Interviewer: The target is a bacterial DUF433 domain-containing protein: MDEQELIERYIDLETDRYPGGRADARLREYGVPVWALIGQLRALDGNVDELARDYELPREAVEAALGYYRCNKEYIDARLLLNSA

The starting binder is a nanobody: QVQLQESGGGLVQAGGSLRLTCALSERISDRNSLGWFRQPPGKEREFVASLGGATGYTHYTDSVKGRFTISRDNAENTLYLQMNSLKTEDTAVYYCAASERFARYDEEKYRYWGQGTQVTVSS

Here is the predicted structure of the unmutated complex.
Amino acid sequence: MDEQELIERYIDLETDRYPGGRADARLREYGVPVWALIGQLRALDGNVDELARDYELPREAVEAALGYYRCNKEYIDARLLLNSA
Amino acid sequence: QVQLQESGGGLVQAGGSLRLTCALSERISDRNSLGWFRQPPGKEREFVASLGGATGYTHYTDSVKGRFTISRDNAENTLYLQMNSLKTEDTAVYYCAASERFARYDEEKYRYWGQGTQVTVSS
Repeated sequence: MDEQELIERYIDLETDRYPGGRADARLREYGVPVWALIGQLRALDGNVDELARDYELPREAVEAALGYYRCNKEYIDARLLLNSA
Repeated sequence: QVQLQESGGGLVQAGGSLRLTCALSERISDRNSLGWFRQPPGKEREFVASLGGATGYTHYTDSVKGRFTISRDNAENTLYLQMNSLKTEDTAVYYCAASERFARYDEEKYRYWGQGTQVTVSS
């Protein structure tokens, strides 16, 4: 399954209903925001398998979040900066 | 070994608010999570809320969503639970806890625990 197909399958792209728009996109059904996955991946030094285990997510859902991030990097990065205290 | 100490519990009327504080003896790793659990009278301890160390990602049990807010102050090594619109079923001993790895609601992943603080909500 290519990256765009994964994104469409796993990412809720109707982001107008979230306060942050595309910065607050979430996995369908699981409800985990993409920014949370990306931020945790950084703490795991890029270990995607550990990320999937920690969030109890299928690998394809994590790959979809990574693909979405590559397409929306500055939005996701800005959202993570807002969480910093 | 991080040590945790809760404070801020007490007696409050239904509809009221209370803010719990948890002092940590040291800053936790970005890999770790912080959480609040509670033990109602005669019941097993249950998950309330968690906060991820790396991102600040929060997760809440359904019964407290919109009423409780978990937050932290990293400069003070302090975790908070702001409890609004309190109900009698919120009566419990509240515990703060820390994990060694990312955790949400799974109590078994939390290694370090405070001694608890009593919250009593009267009607």

Where do they meet?

Designer: On a largely helical surface. Structures and outcomes here are all computed, with nothing measured, and numbering is sequential along each chain, with no antibody scheme.

In the binder's CDR1, Arg31 lies against target Leu44 and forms a salt bridge with Glu50. From CDR2, Ala54, Thr55 and Tyr57 cover a patch including target Pro33, Trp35, Ala36, Gly39 and Gln40. In CDR3, Arg101 pairs with target Glu50 and Asp54, Phe102 rests on Gln40, Asp54 and Tyr55, and Arg104 and Tyr105 add hydrogen bonds. Each design is compared with the template, the best one so far.

Interviewer: Is Arg31 to Lys with Phe102 to Tyr favourable for binding?

Designer: Favourable, as predicted, so this becomes the template. Lys31 stays against target Leu44 but trades the Glu50 salt bridge for a backbone hydrogen bond with Gln40. Tyr102 keeps the old ring's contacts while adding a hydroxyl that may suit these polar surroundings. Either substitution could be responsible.

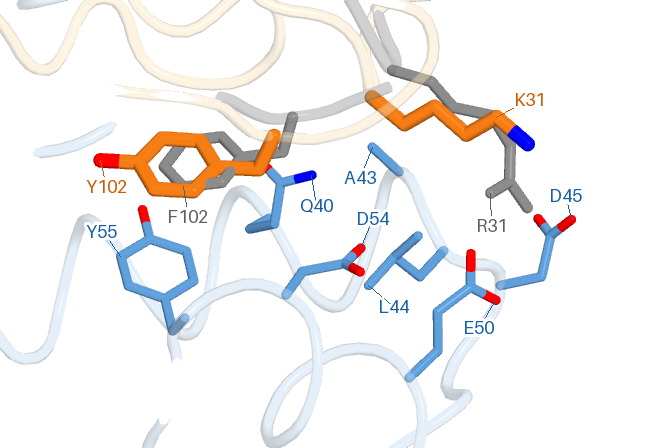
Arg31 to Lys and Phe102 to Tyr near target Gln40, Leu44, Glu50, Asp54 and Tyr55, with old side chains gray, new ones orange and target residues blue. Here and below, any dashes link polar atoms that lie close in one sampled model; some don't hold up in repeat predictions, and the text doesn't count them.

Interviewer: Does Asp106 to Asn with Lys109 to Arg improve on the template?

Designer: Yes, a predicted improvement, and both carry forward. In CDR3, Asp106 puts a negative charge near target Glu56, which neutral Asn removes. Arg109 retains lysine's salt bridge to Glu56 and adds a hydrogen bond to the target's Asp54 backbone. Both plausibly suit this acidic edge.

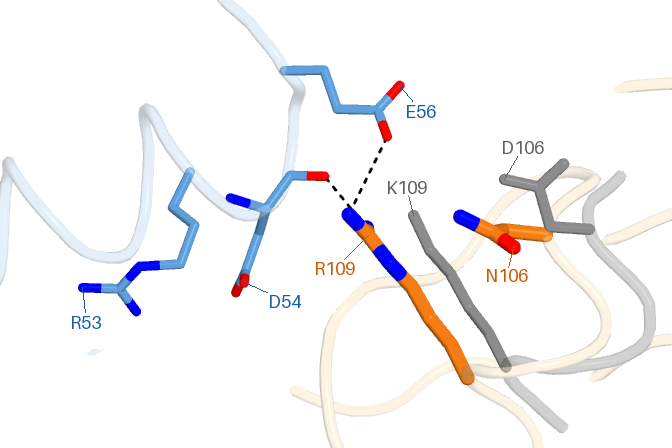
Asp106 to Asn and Lys109 to Arg beside target Arg53, Asp54 and Glu56.

Interviewer: What is the consequence of Tyr105 to Leu with Asn106 to Ser?

Designer: Greatly reduced predicted binding, with no reliable placement of the nanobody. Both original residues only graze target Glu56, so their contacts don't explain a loss this large.

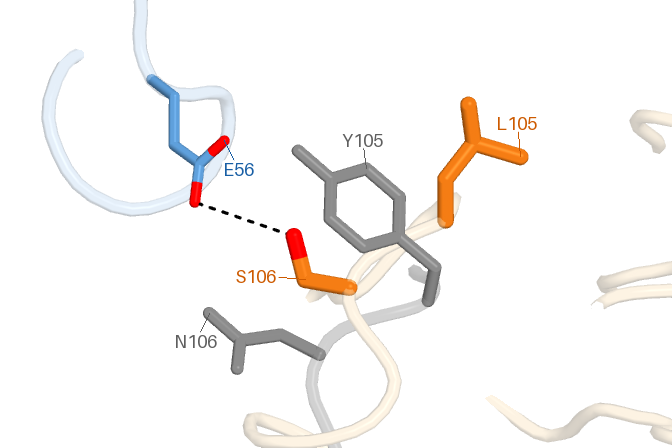
Tyr105 to Leu and Asn106 to Ser near target Glu56.

Interviewer: Sort Asn106 to Thr: stronger binder, weaker binder or no change?

Designer: Essentially no predicted change, so Asn stays. Threonine hydrogen-bonds to target Glu56, but binder Lys31 loses its bond with Gln40, and Thr55 leaves Trp35 and Ala36. Gains and losses may cancel.

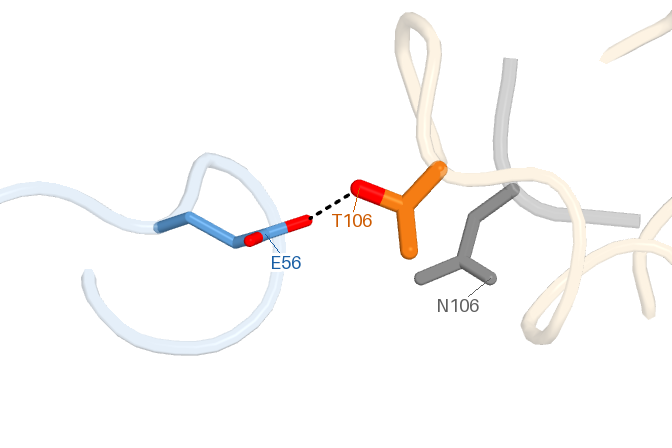
Asn106 to Thr beside target Glu56.

Interviewer: Would you keep Asp30 to Glu with Tyr102 to Pro?

Designer: Drop it; predicted binding suffers badly, and the complex has no dependable arrangement. Asp30 only brushes target Gln40 and Ala43, whereas Tyr102 lies against Gln40, Asp54 and Tyr55. Losing the ring is the likelier cause, though this pair can't establish that.

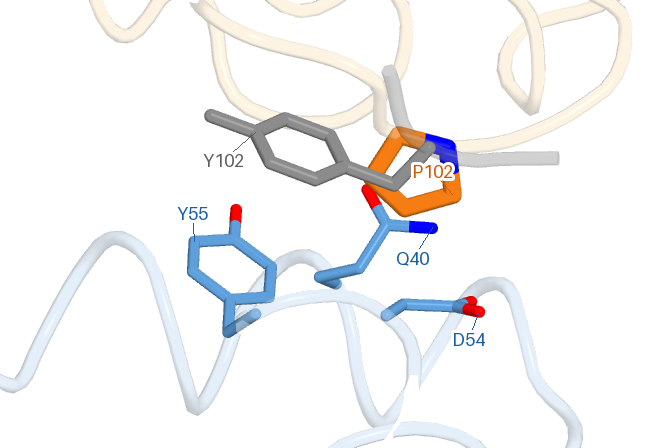
Tyr102 to Pro by target Gln40, Asp54 and Tyr55.

Interviewer: Is Gly52 to Ala favourable or unfavourable?

Designer: Favourable in the prediction, and it joins the template. This CDR2 glycine has no consistent target contact, and alanine only just reaches Gln40. The methyl group may steady the loop, since so light a touch explains little.

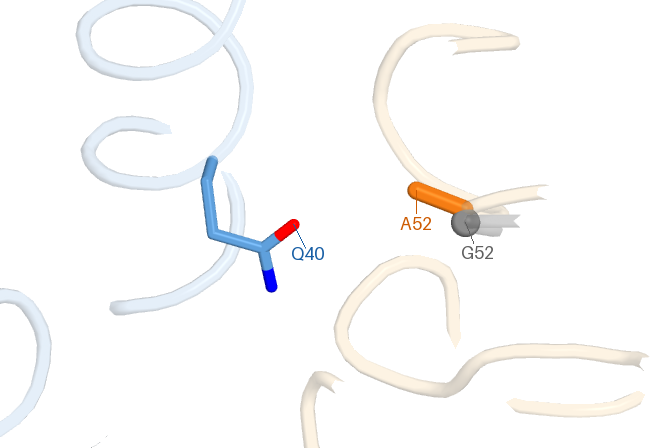
Gly52 to Ala near target Gln40.

Interviewer: Is Tyr57 to Phe with Arg109 to Lys an improvement?

Designer: No, a predicted step backward, so the template stands. Phe57 covers target Pro33, Trp35 and Ala36 as tyrosine does. Lys109 keeps the Glu56 salt bridge but loses the bond to Asp54's backbone. That suggests arginine's branched, hydrogen-bonding tip matters, although the missing tyrosine hydroxyl could too.

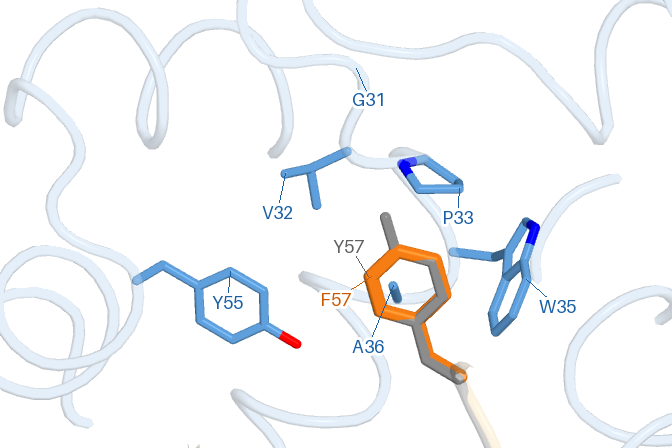
Tyr57 to Phe by target Pro33, Trp35, Ala36 and Tyr55.

Interviewer: What does Lys31 to Pro with Tyr102 to Val do to binding?

Designer: It sharply reduces predicted binding. Pro31 still meets target Leu44, but the backbone bond with Gln40 disappears, and proline has no amide hydrogen to donate. Val102 keeps tyrosine's neighbours with less surface to offer them. Binder Thr55 also leaves target Trp35 and Ala36. The blame can't be divided.

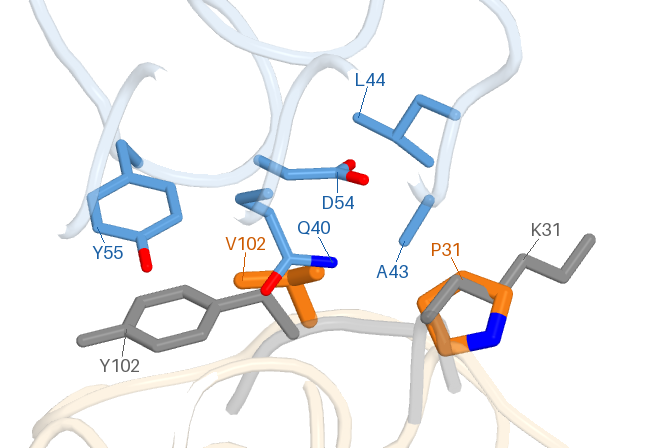
Lys31 to Pro and Tyr102 to Val near target Gln40, Leu44, Asp54 and Tyr55.

Interviewer: Where does Arg101 to Glu fall: stronger, weaker or unchanged?

Designer: A much weaker binder, by prediction. Arginine lies along target Asp54 and forms a salt bridge with it, while glutamate holds no lasting contact. Binder Arg109 also loses its bridge to Glu56. The acidic patch probably repels the reversed charge.

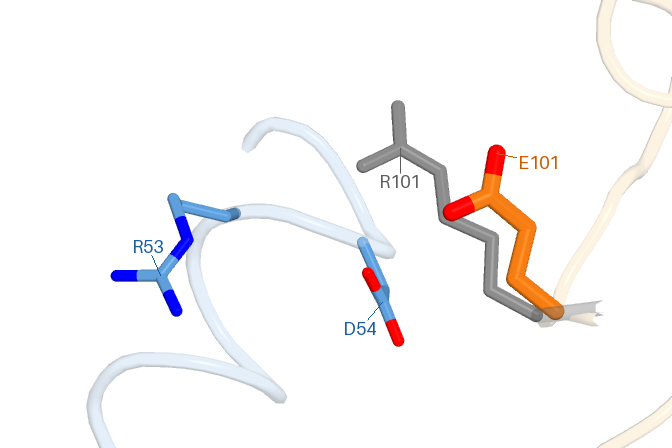
Arg101 to Glu beside target Arg53 and Asp54.

Interviewer: Would you keep or drop Asp30 to Arg?

Designer: Keep it; predicted binding improves, making this the template. Either side chain only skims target Ala43, so direct contacts don't explain the gain. A positive charge may better complement the site's acidic residues from a distance.

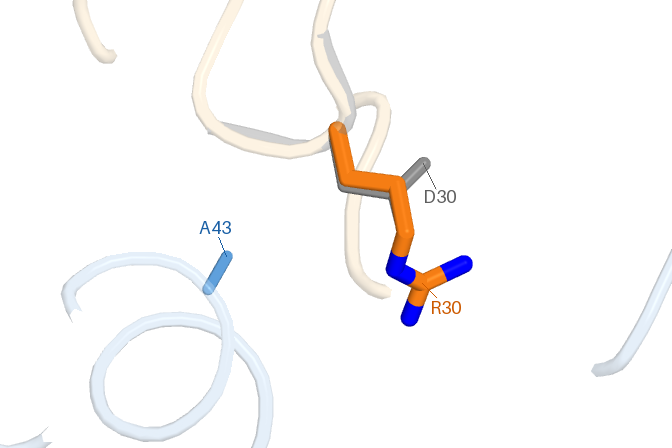
Asp30 to Arg near target Ala43.

Interviewer: Is Tyr102 to Pro favourable on its own?

Designer: It is predicted to be strongly unfavourable. Proline touches target Gln40, Leu44 and Asp54 but loses Tyr55. Binder Lys31 and Arg109 also lose their hydrogen bonds with Gln40 and Asp54, despite new contacts from Arg101 and Arg104. Proline probably cannot fill the ring's space, and it may distort CDR3.

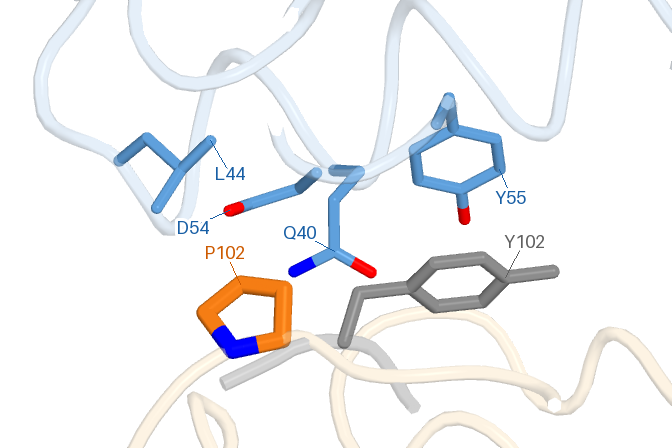
Tyr102 to Pro among target Gln40, Leu44, Asp54 and Tyr55.

Interviewer: Does Arg101 to Pro improve on the template?

Designer: No, a large predicted step backward, leaving the binding position uncertain. Proline cannot make the salt bridge to target Asp54, and it constrains the backbone. Taken with the glutamate result, this suggests a need for a long, positive side chain.

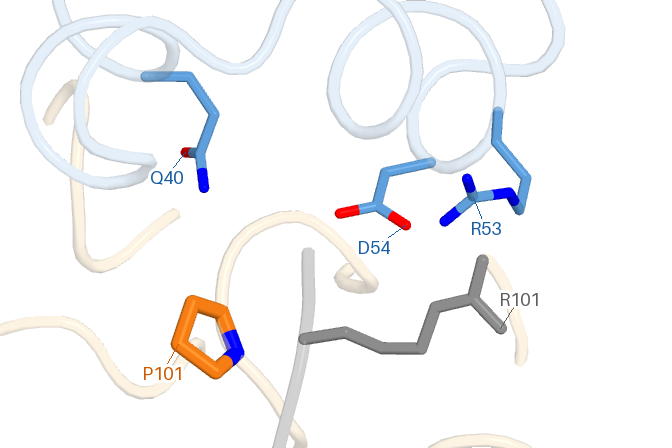
Arg101 to Pro, laid onto the earlier design's pose, near target Gln40, Arg53 and Asp54.

Interviewer: How would you summarise Tyr102 to Asn?

Designer: Heavily reduced binding in the prediction. Asparagine hydrogen-bonds to target Gln40 and Tyr55 but gives up Asp54. Meanwhile, binder Lys31 loses Gln40 and Leu44, and Ala54 loses Gln40. New polar bonds apparently don't replace a ring that helps seat the neighbouring loops.

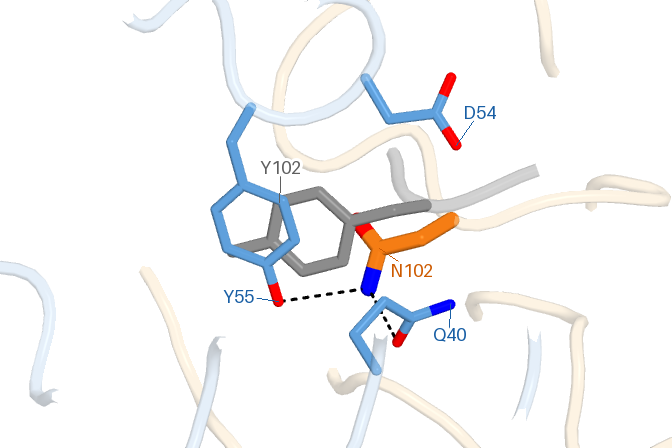
Tyr102 to Asn beside target Gln40, Asp54 and Tyr55.

Interviewer: Is Ala54 to Leu with Thr55 to Ser stronger, weaker or the same?

Designer: Predicted to be far weaker, with no convincing docked structure. In the template, binder Ala54 sits against target Gln40, while Thr55 covers Trp35, Ala36 and Gly39 and makes a backbone hydrogen bond with Asn83. Leucine may crowd this spot, or serine may miss threonine's methyl group.

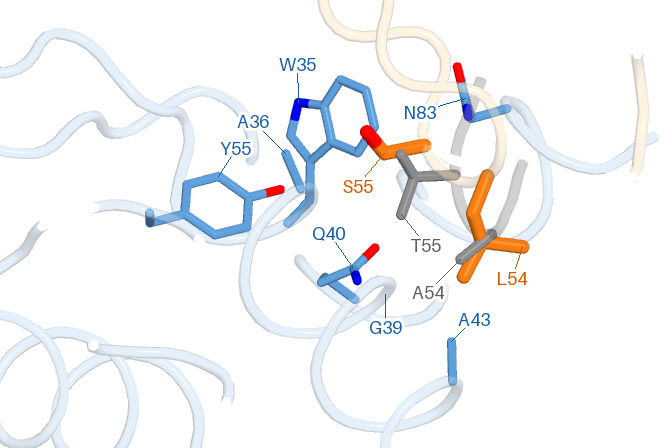
Ala54 to Leu and Thr55 to Ser near target Trp35, Ala36, Gly39, Gln40 and Asn83.

Interviewer: Keep or drop Arg30 to Ile with Tyr102 to Trp?

Designer: Drop it; predicted binding falls steeply. Ile30 still grazes target Ala43 but lacks the charge. Trp102 meets the same target residues as tyrosine, yet binder Lys31 loses Gln40 and Leu44, and Ala54 loses Gln40, even as CDR3 gains polar contacts. The larger ring may displace those loops, though its effect isn't isolated.

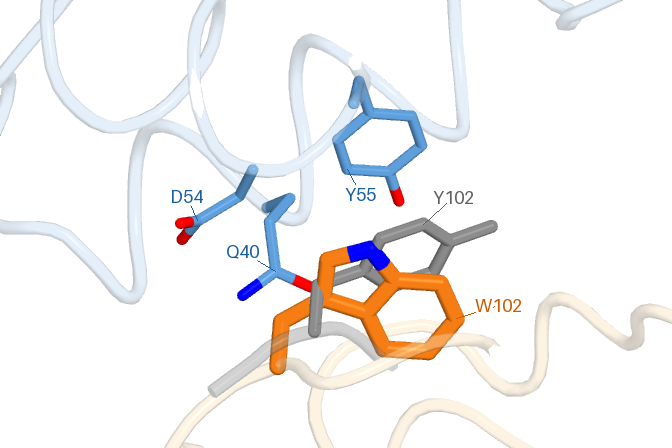
Tyr102 to Trp by target Gln40, Asp54 and Tyr55.

Interviewer: Is Asn32 to Gly with Tyr105 to Gly favourable or unfavourable?

Designer: Favourable, as modelled, and both enter the template. Neither position holds a steady target contact before or after. Elsewhere, binder Tyr57 gains target Tyr55, Arg101 bridges to Glu50, and Arg104 bonds to Tyr30's backbone, while Thr55 loses Ala36 and Tyr102 loses Gln40. Glycine may let the loops settle differently, but neither substitution can be credited alone.

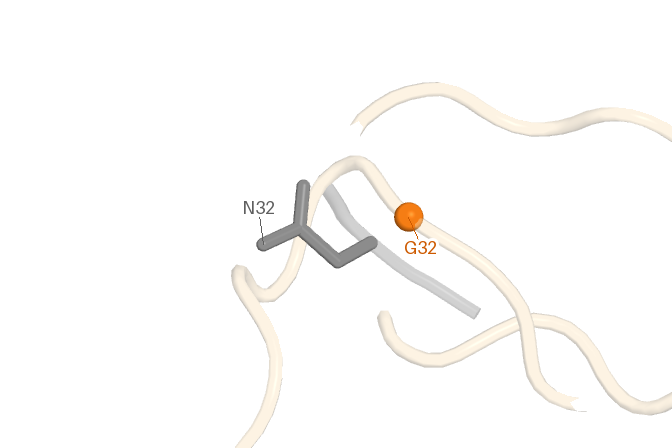
Asn32 to Gly, with no target residue close enough to be drawn.

Interviewer: Is Tyr57 to Arg with Tyr102 to Ala an improvement?

Designer: No, a major predicted setback, with no trustworthy pose. Two rings go together: Tyr57 from target Pro33, Trp35, Ala36 and Tyr55, and Tyr102 from Asp54 and Tyr55. Arginine probably suits the first, mostly nonpolar patch poorly, and alanine likely leaves a gap at the second.

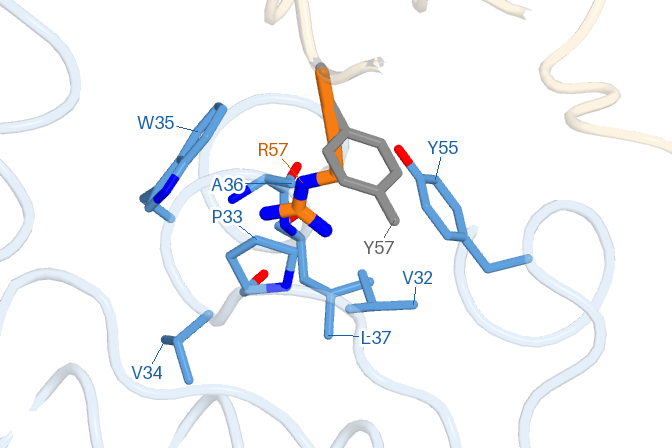
Tyr57 to Arg, laid onto the earlier design's pose, near target Pro33, Trp35, Ala36 and Tyr55.

Interviewer: Which design is best overall?

Designer: The one that adds the two glycines. It carries Arg30, Lys31, Gly32, Ala52, Tyr102, Gly105, Asn106 and Arg109, and is predicted to bind far better than the start, with a confidently modelled interface.

Its sequence is: QVQLQESGGGLVQAGGSLRLTCALSERISRKGSLGWFRQPPGKEREFVASLAGATGYTHYTDSVKGRFTISRDNAENTLYLQMNSLKTEDTAVYYCAASERYARGNEERYRYWGQGTQVTVSS

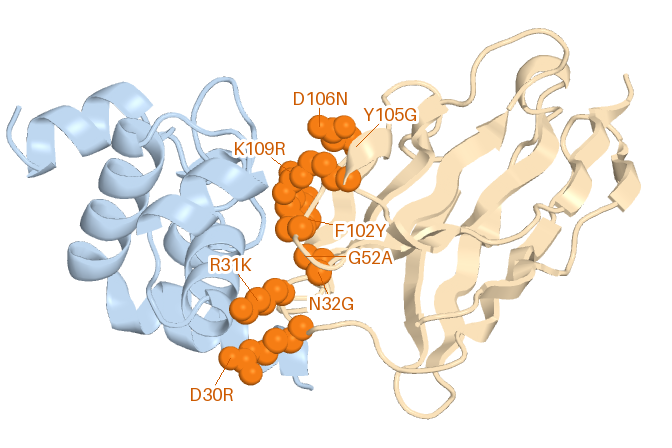
The whole final complex, target pale blue and binder pale orange, with side chains that differ from the start as orange spheres.

Interviewer: What does this target want from a binder?

Designer: The predictions favour positive charge facing target Glu50, Asp54 and Glu56, supplied by binder Arg101 and Arg109, with a neutral polar residue at 106. They favour a tyrosine-sized ring at 102 against target Asp54 and Tyr55, and an aromatic at 57 over Pro33, Trp35 and Ala36, though 57 never changes alone. Small Ala54 and Thr55 fit the binder against the target's helix, and Lys31 links to target Gln40 and Leu44. Around the binder's edges, the preferred design has Arg30, Ala52 and glycines at 32 and 105.

The predictions argue against acidic residues facing the acidic patch, proline at 101 or 102, and shrinking the ring at 102. Added bulk at binder 54 or 102 is also suspect, though that evidence comes only from paired substitutions.